An acidic protein surface poses a chemical problem: its carboxylates are well solvated, and a binder must compensate for any water it displaces. The site addressed here, on a general stress protein from Bacteroidota, was largely helical and mixed glutamates with alanines, leucines and polar amides. All structures and outcomes below were computed by a model, and none was measured at the bench.

Target sequence: MGFFDQLFGKQGGEEQQAALPWQPLRSLNDLEAALAQSENEKIVLFKHSTRCSISSMAKKRLERSWDYAEGQGPKMYFLDLIAYREISNAIAEELGVMHQSPQLIVVQNGQALMDCSHSDIRWEELQAVL

Starting minibinder, 92 residues: QPRLRLERFVAVGNFSRAHFRVTGDGIPDDAYLVAVARRVNDRGDYEFRLRYRNQRGVDGRLSLVARNIDEESRAALSERLSREALPRLLAQ

Co-folded model of the target and the binder:
């Protein structure tokens, strides 16, 4: 199926599912750039604890549910909470969202549209806001 | 008199985003201003969307057009924002 996409371009009816394209946040400038991108489109921030099974399961649920074709879907950013506490604090401050772990936040125009945490991180709720 | 201190600045596509710390008498230590700028025309005019926030739940917003902003005028931009916009945001 991808063969015909290359011949005819990405028009209409043949969309290929791809792995969820996480973009890591590794600096305050990365966060500001993500928030700036939210001026163009809704984006998603995912705060992830790499040593927590609840957080890892939430991440896997999102990855399994991801059904966008390559190059489609919102930009998905993840934050390693163990490595980057400063960025976690900045997210809470700039978006006015109390920190939770794990936590998913949908952002548009630099503002949180919704946040959810722990077992409330669900694909259906994310899709309702996108 | 409130003051702005630039902490971070990025540009992504048609948008520039600057994060300022806000200080002054009666201003909480965590107060900040975000300015998002988009170029409006070829004459160097920019539309700004401004958002002031602090931990006490104040959330002021303002849009304005700033004319003749050049790339070398960062301090002048901060002064114009402090003079023209910040009092309006704090009054909300």
């Amino acid at each position: 199926m991808g063969f015909f996409d290359q011949l005819f371009g990405k028009q209409g009816g043949e969309e290929q599912q791809a792995a969820l394209p996480w973009q890591p946040l590794r600096s305050l400038n990365d966060l500001e750039a993500a928030l700036a991108q939210s001026e163009n489109e809704k984006i998603v921030l995912f705060k992830h604890s790499t040593r927590c099974s609840i957080s890892s399961m939430a991440k896997k649920r999102l990855e399994r549910s991801w059904d966008y074709a390559e190059g489609q879907g919102p930009k998905m950013y993840f934050l390693d909470l163990i490595a980057y506490r400063e960025i976690s604090n900045a997210i809470a401050e700039e978006l006015g969202v109390m920190h939770q772990s794990p936590q998913l936040i949908v952002v548009q125009n630099g503002q949180a549209l919704m946040d959810c945490s722990h077992s409330d991180i669900r694909w259906e709720e994310l899709q309702a806001v996108l | 008199q409130p003051r702005l201190r630039l902490e971070r600045f990025v540009a992504v596509g048609n948008f520039s985003r600057a994060h300022f710390r806000v200080t002054g008498d009666g201003i909480p230590d965590d107060a900040y201003l975000v300015a998002v700028a988009r170029r409006v025309n070829d004459r160097g005019d920019y539309e700004f969307r401004l958002r002031y926030r602090n931990q006490r739940g104040v959330d002021g917003r303002l849009s304005l057009v700033a004319r003749n902003i050049d790339e070398e005028s960062r301090a002048a931009l901060s002064e114009r924002l402090s003079r023209e916009a910040l009092p309006r945001l704090l009054a909300q």

The binder met the site with a four-stranded sheet. Its Arg8 and Arg17 paired with target Glu32 and Glu94, and its Arg49 with target Glu39, while its Val10, Val12, Phe15 and Val36 provided nonpolar packing. Each round was compared with the parent sequence, the best design up to that point, and mutations were discarded unless described as kept.

## Round 1: positions 21, 36 and 51

Serine in place of Arg21, alanine in place of Val36 and methionine in place of Arg51 were together predicted to be strongly deleterious. The model found no reliable pose. Val36 had rested against target Glu39, whereas Arg51 only grazed the target and Arg21 had no stable contact. Lost packing may have mattered, but the mutations could not be separated.

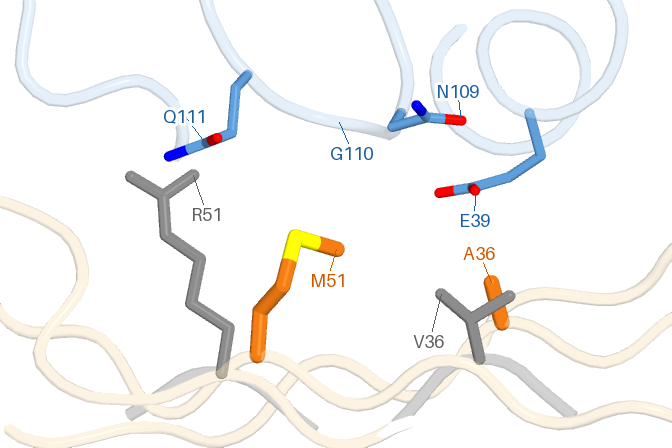
Methionine at binder position 51 and alanine at 36 near target Glu39, Gly110 and Gln111, with old side chains gray, new ones orange and target residues blue. The close-ups each come from a single predicted structure, whose polar contacts are dashed; a bond that most other predictions lack is treated as absent in the text.

## Round 2: position 17

With threonine in place of Arg17, the modelled interface deteriorated sharply, leaving no dependable pose. On strand 2, the arginine had formed salt bridges with target Glu32 and Glu94 and lain against Leu35 and Ala36. Short, uncharged threonine presumably could do neither job.

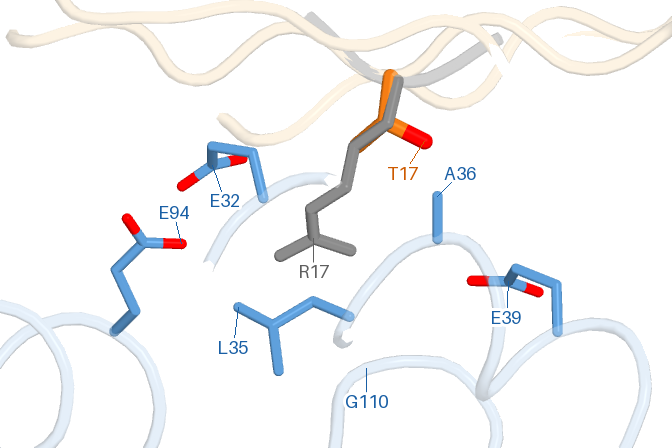
Threonine at binder position 17, overlaid on the parent pose by target Glu32, Leu35, Ala36 and Glu94.

## Round 3: positions 30, 55 and 74

Arginine in place of Asp30, alanine in place of Gln55 and glutamate in place of Arg74 were computed to be highly favorable. Loop residue Asp30 had skirted target Glu93, a like charge, and Arg30 formed a salt bridge with it. Binder His19 also gained packing on target Glu32. Positions 55 and 74 had no lasting contact before or after, so the charge reversal at 30 was a plausible but unisolated cause. All three mutations were kept.

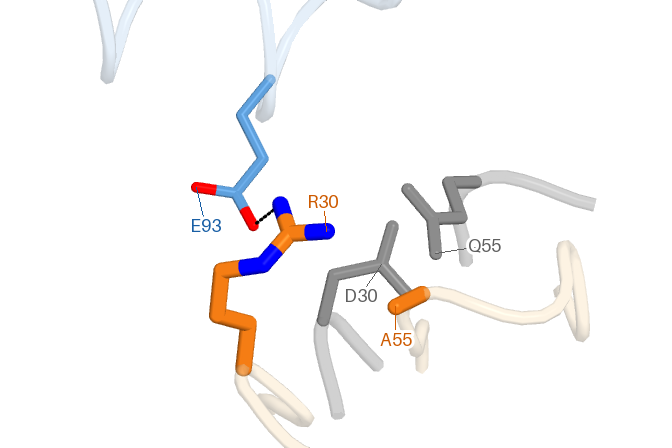
Arginine at binder position 30 and alanine at 55, shown with target Glu93.

## Round 4: position 19

Arginine in place of His19 made the design much less likely to bind, by the model. The strand 2 histidine had touched target Glu32; the arginine paired with Glu93 and Glu94 instead. Meanwhile, binder Arg30 lost its bridge to Glu93 and Tyr32 its packing on Glu94, suggesting that the new charge competed with its neighbors.

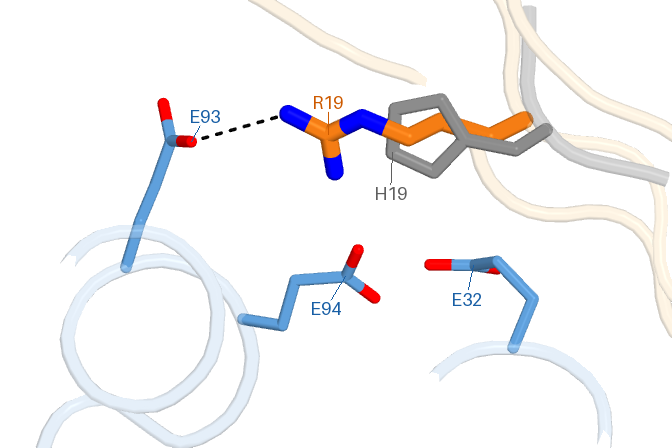
Arginine at binder position 19 among target Glu32, Glu93 and Glu94.

## Round 5: position 15

Serine in place of Phe15 was predicted to be strongly deleterious. The ring on strand 2 had covered target Glu39 and Asn40, which serine scarcely reached. A hydrogen bond gained between binder Tyr32 and the target's Glu93 backbone apparently did not offset the lost nonpolar surface.

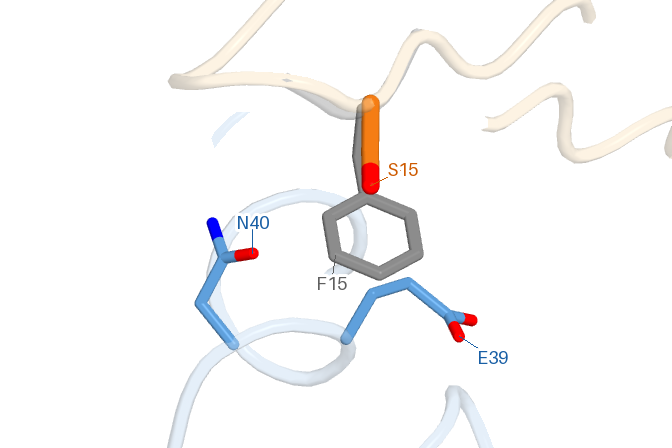
Serine at binder position 15 beside target Glu39 and Asn40.

## Round 6: positions 8, 12 and 53

Tyrosine in place of Arg8, phenylalanine in place of Val12 and threonine in place of Arg53 were computed to be very unfavorable. No convincing pose emerged. Arg8 had bridged target Glu32 and Glu94, Val12 had fitted against Ala36 and Gln37, and Arg53 had hydrogen-bonded to the Glu94 backbone. Any of these changes could have contributed.

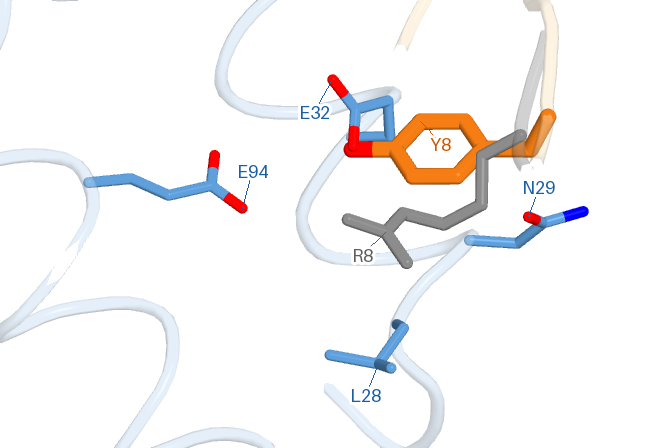
Tyrosine at binder position 8, overlaid on the parent pose by target Leu28, Asn29, Glu32 and Glu94.

## Round 7: positions 8, 49 and 51

The modelled interface deteriorated greatly with lysine in place of Arg8, leucine in place of Arg49 and phenylalanine in place of Arg51. The pose became uncertain. Lysine retained the charge at position 8, though not arginine's broad hydrogen-bonding group, and leucine could not replace Arg49's salt bridge to target Glu39. Whether lysine alone would serve remained unknown.

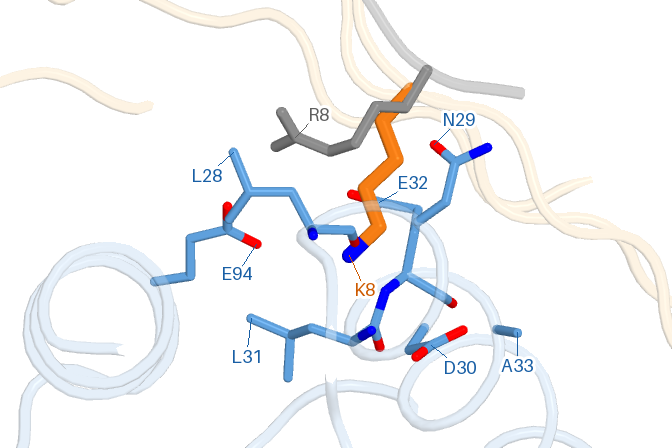
Lysine at binder position 8, overlaid on the parent pose near target Leu28, Glu32 and Glu94.

## Round 8: position 53

Alanine in place of Arg53 left the design far less likely to bind, by the model. This strand 4 position lost its hydrogen bond to the backbone of target Glu94, and binder Arg30's bridge to Glu93 vanished too. The long side chain probably steadied this edge of the interface.

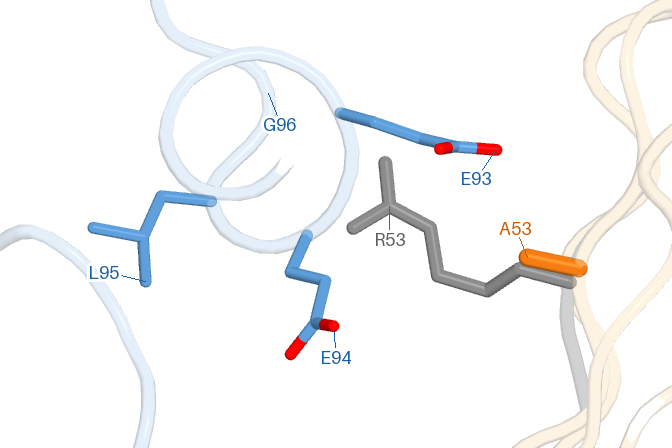
Alanine at binder position 53 near target Glu93, Glu94, Leu95 and Gly96.

## Round 9: positions 8, 17 and 32

Glycine in place of Arg8, glutamine in place of Arg17 and lysine in place of Tyr32 were predicted to be severely deleterious. The model could not settle on a pose. Both arginines facing target Glu32 and Glu94 were gone, as was the ring lying on Glu93 and Glu94, so no single loss could be blamed.

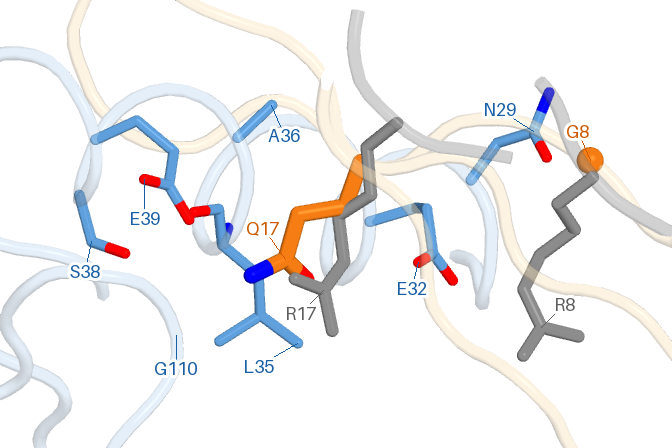
Glutamine at binder position 17 and glycine at 8, overlaid on the parent pose by target Asn29, Glu32 and Leu35.

## Round 10: position 36

Serine in place of Val36 was computed to be highly unfavorable, with no trustworthy pose. The strand 3 valine had packed against target Glu39. Serine offers less nonpolar surface and favors strands less, and either could explain the result.

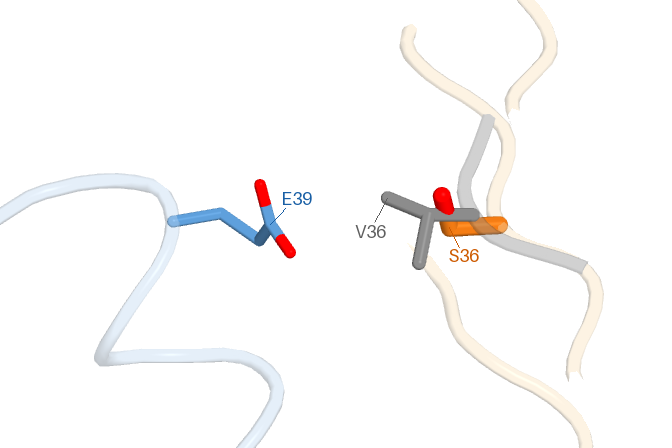
Serine at binder position 36, overlaid on the parent pose by target Glu39.

## Round 11: position 15

With valine in place of Phe15, the modelled interface improved. Valine still packed on target Glu39 but released Asn40. Binder Arg38 gained hydrogen bonds to Asn40 and the Glu39 backbone, and Arg49 to the Asn109 backbone, although Val12 left target Gln37 and His19 left Glu32. Valine may have made room for Arg38 while preserving packing that serine could not supply. The mutation was kept.

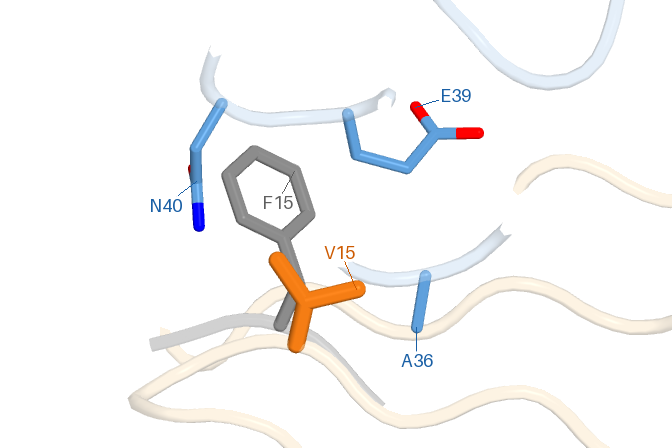
Valine at binder position 15 beside target Ala36, Glu39 and Asn40.

## Round 12: position 36

On the new parent sequence, serine in place of Val36 was predicted to be strongly deleterious. Serine hydrogen-bonded to target Glu39, and binder Asn14 to Asn40, but Arg49 and Arg53 lost their bonds to the target backbone. A polar contact seemed a poor exchange for valine's packing.

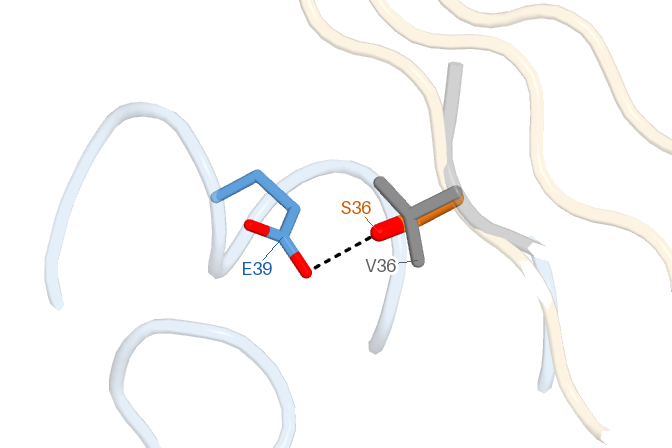
Serine at binder position 36 next to target Glu39.

## Round 13: positions 8, 17 and 53

Histidine in place of Arg8, tryptophan in place of Arg17 and tyrosine in place of Arg53 were computed to be very unfavorable. The binder adopted another pose, in which His8 and Trp17 made no consistent contact and Tyr53 only brushed target Glu94. Rings apparently could not replace the arginines' charge and reach.

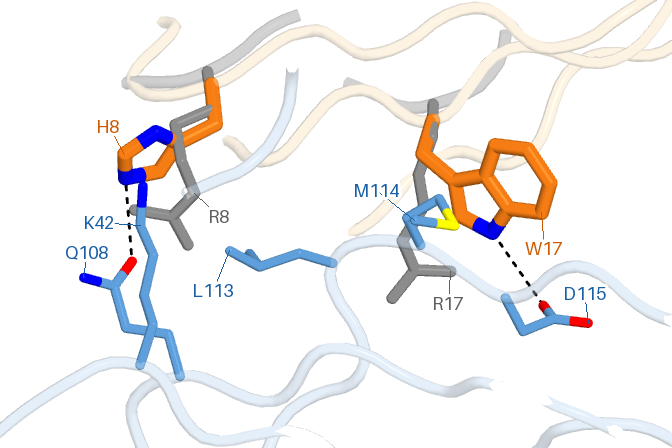
Tryptophan at binder position 17 and histidine at 8 with target Lys42, Gln108 and Leu113, the parent overlaid on the new pose.

## Round 14: positions 15, 17 and 36

Isoleucine in place of Val15, alanine in place of Arg17 and proline in place of Val36 made binding much less likely, by the model. No pose was well defined. Alanine removed the partner of target Glu32 and Glu94, and proline may have distorted the strand facing Glu39, so isoleucine's own effect was hidden.

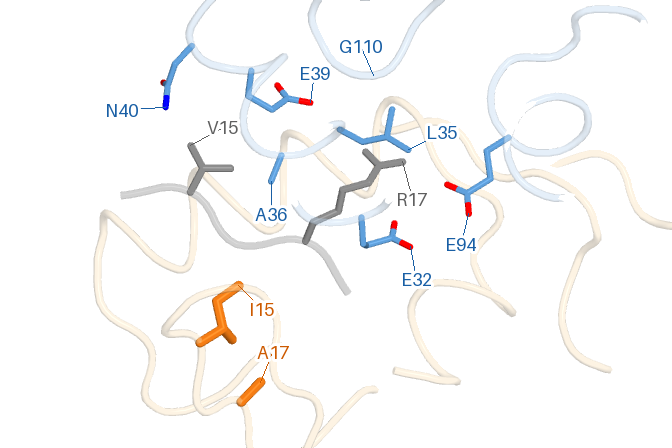
Alanine at binder position 17 and isoleucine at 15, overlaid on the parent pose by target Glu32, Glu39 and Glu94.

## Round 15: positions 17, 49 and 51

With leucine in place of Arg17, methionine in place of Arg49 and tyrosine in place of Arg51, the modelled interface deteriorated severely. No credible pose remained. These side chains could pack, but could not restore the salt bridges from positions 17 and 49 to target Glu32, Glu94 and Glu39.

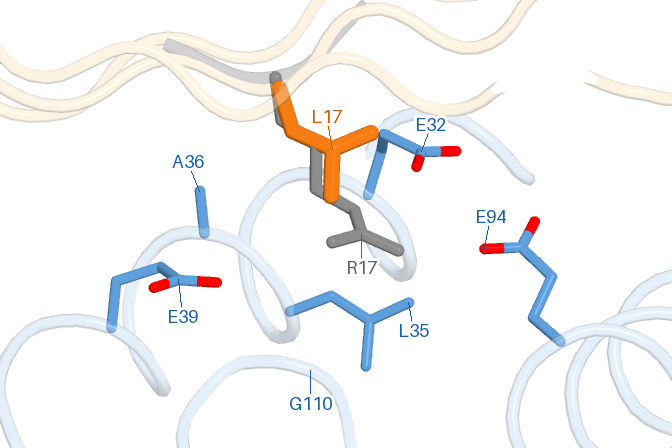
Leucine at binder position 17, overlaid on the parent pose by target Glu32, Leu35 and Glu94.

## Round 16: position 12

Phenylalanine in place of Val12 was predicted to be strongly deleterious. Valine, on strand 1, had nestled against target Ala33 and Ala36, while the ring contacted Gln37 instead. It was probably too bulky for that shallow patch.

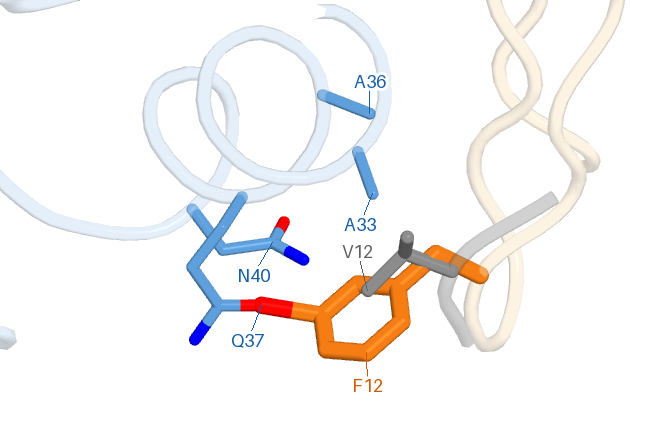
Phenylalanine at binder position 12 near target Ala33, Ala36 and Gln37.

## Round 17: position 38

Phenylalanine in place of Arg38 was computed to be highly unfavorable. The ring, unable to donate hydrogen bonds to target Asn40 or the Glu39 backbone, found no stable contact. Binder Val10 also left target Ala33, and Arg51 took over Arg53's bond to the Glu94 backbone, suggesting a wider shift.

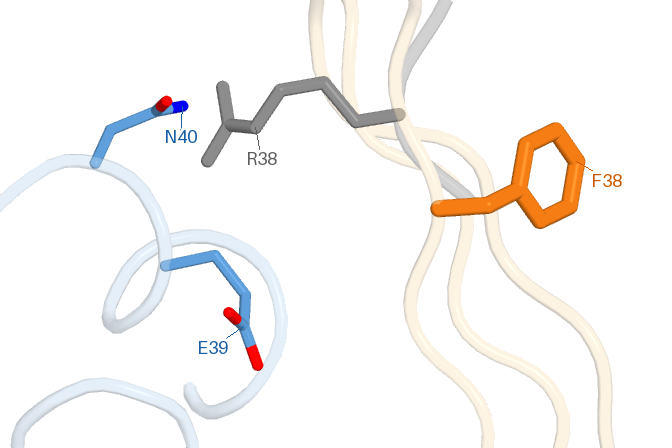
Phenylalanine at binder position 38 near target Glu39 and Asn40.

## Round 18: positions 8, 10 and 49

Tyrosine in place of Arg8, glutamine in place of Val10 and alanine in place of Arg49 left the design far less likely to bind, by the model. No pose could be assigned with confidence. The mutations removed partners for target Glu32, Glu94 and Glu39 and made the residue facing Ala33 polar; their separate costs were unknown.

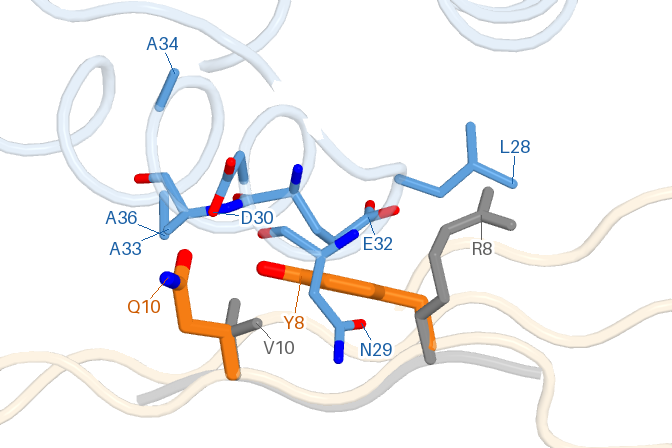
Tyrosine at binder position 8 and glutamine at 10, overlaid on the parent pose by target Leu28, Glu32 and Ala33.

## What the predictions favored

The best design came from round 11 and carried Val15, Arg30, Ala55 and Glu74. Its interface was confidently modelled and predicted to be far better than the starting one, although Arg30's salt bridge was no longer a steady contact.

Final sequence: QPRLRLERFVAVGNVSRAHFRVTGDGIPDRAYLVAVARRVNDRGDYEFRLRYRNARGVDGRLSLVARNIDEESEAALSERLSREALPRLLAQ

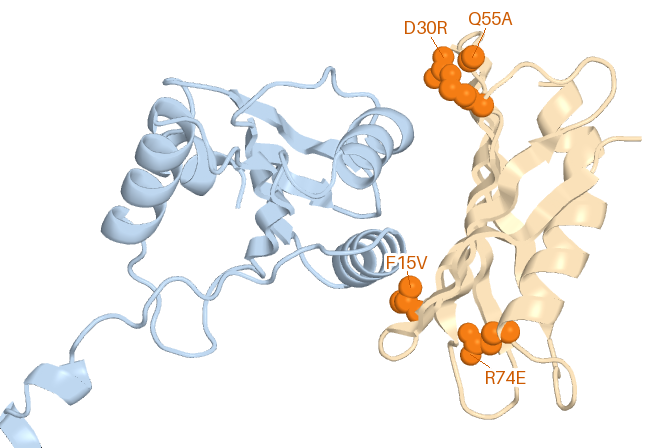
The final complex, with the target pale blue, the binder pale orange and side chains differing from the start as orange spheres.

The predictions favored long, basic binder side chains at specific places: Arg17 against target Glu32 and Glu94, Arg38 at Glu39 and Asn40, and Arg53 at the Glu94 backbone. Binder Arg8 and Arg49 also paired with glutamates, but were only ever changed in combination, as was Tyr32, which lay on target Glu93 and Glu94.

Between these charges, the model preferred compact nonpolar residues: valine at binder position 12 over the target's alanines, alongside Val10, and at 15 and 36 against target Glu39. It disfavored serine at 15 or 36, an aromatic ring at 12 or 38, shortening the arginines at 17 or 53, and crowding another arginine in at 19.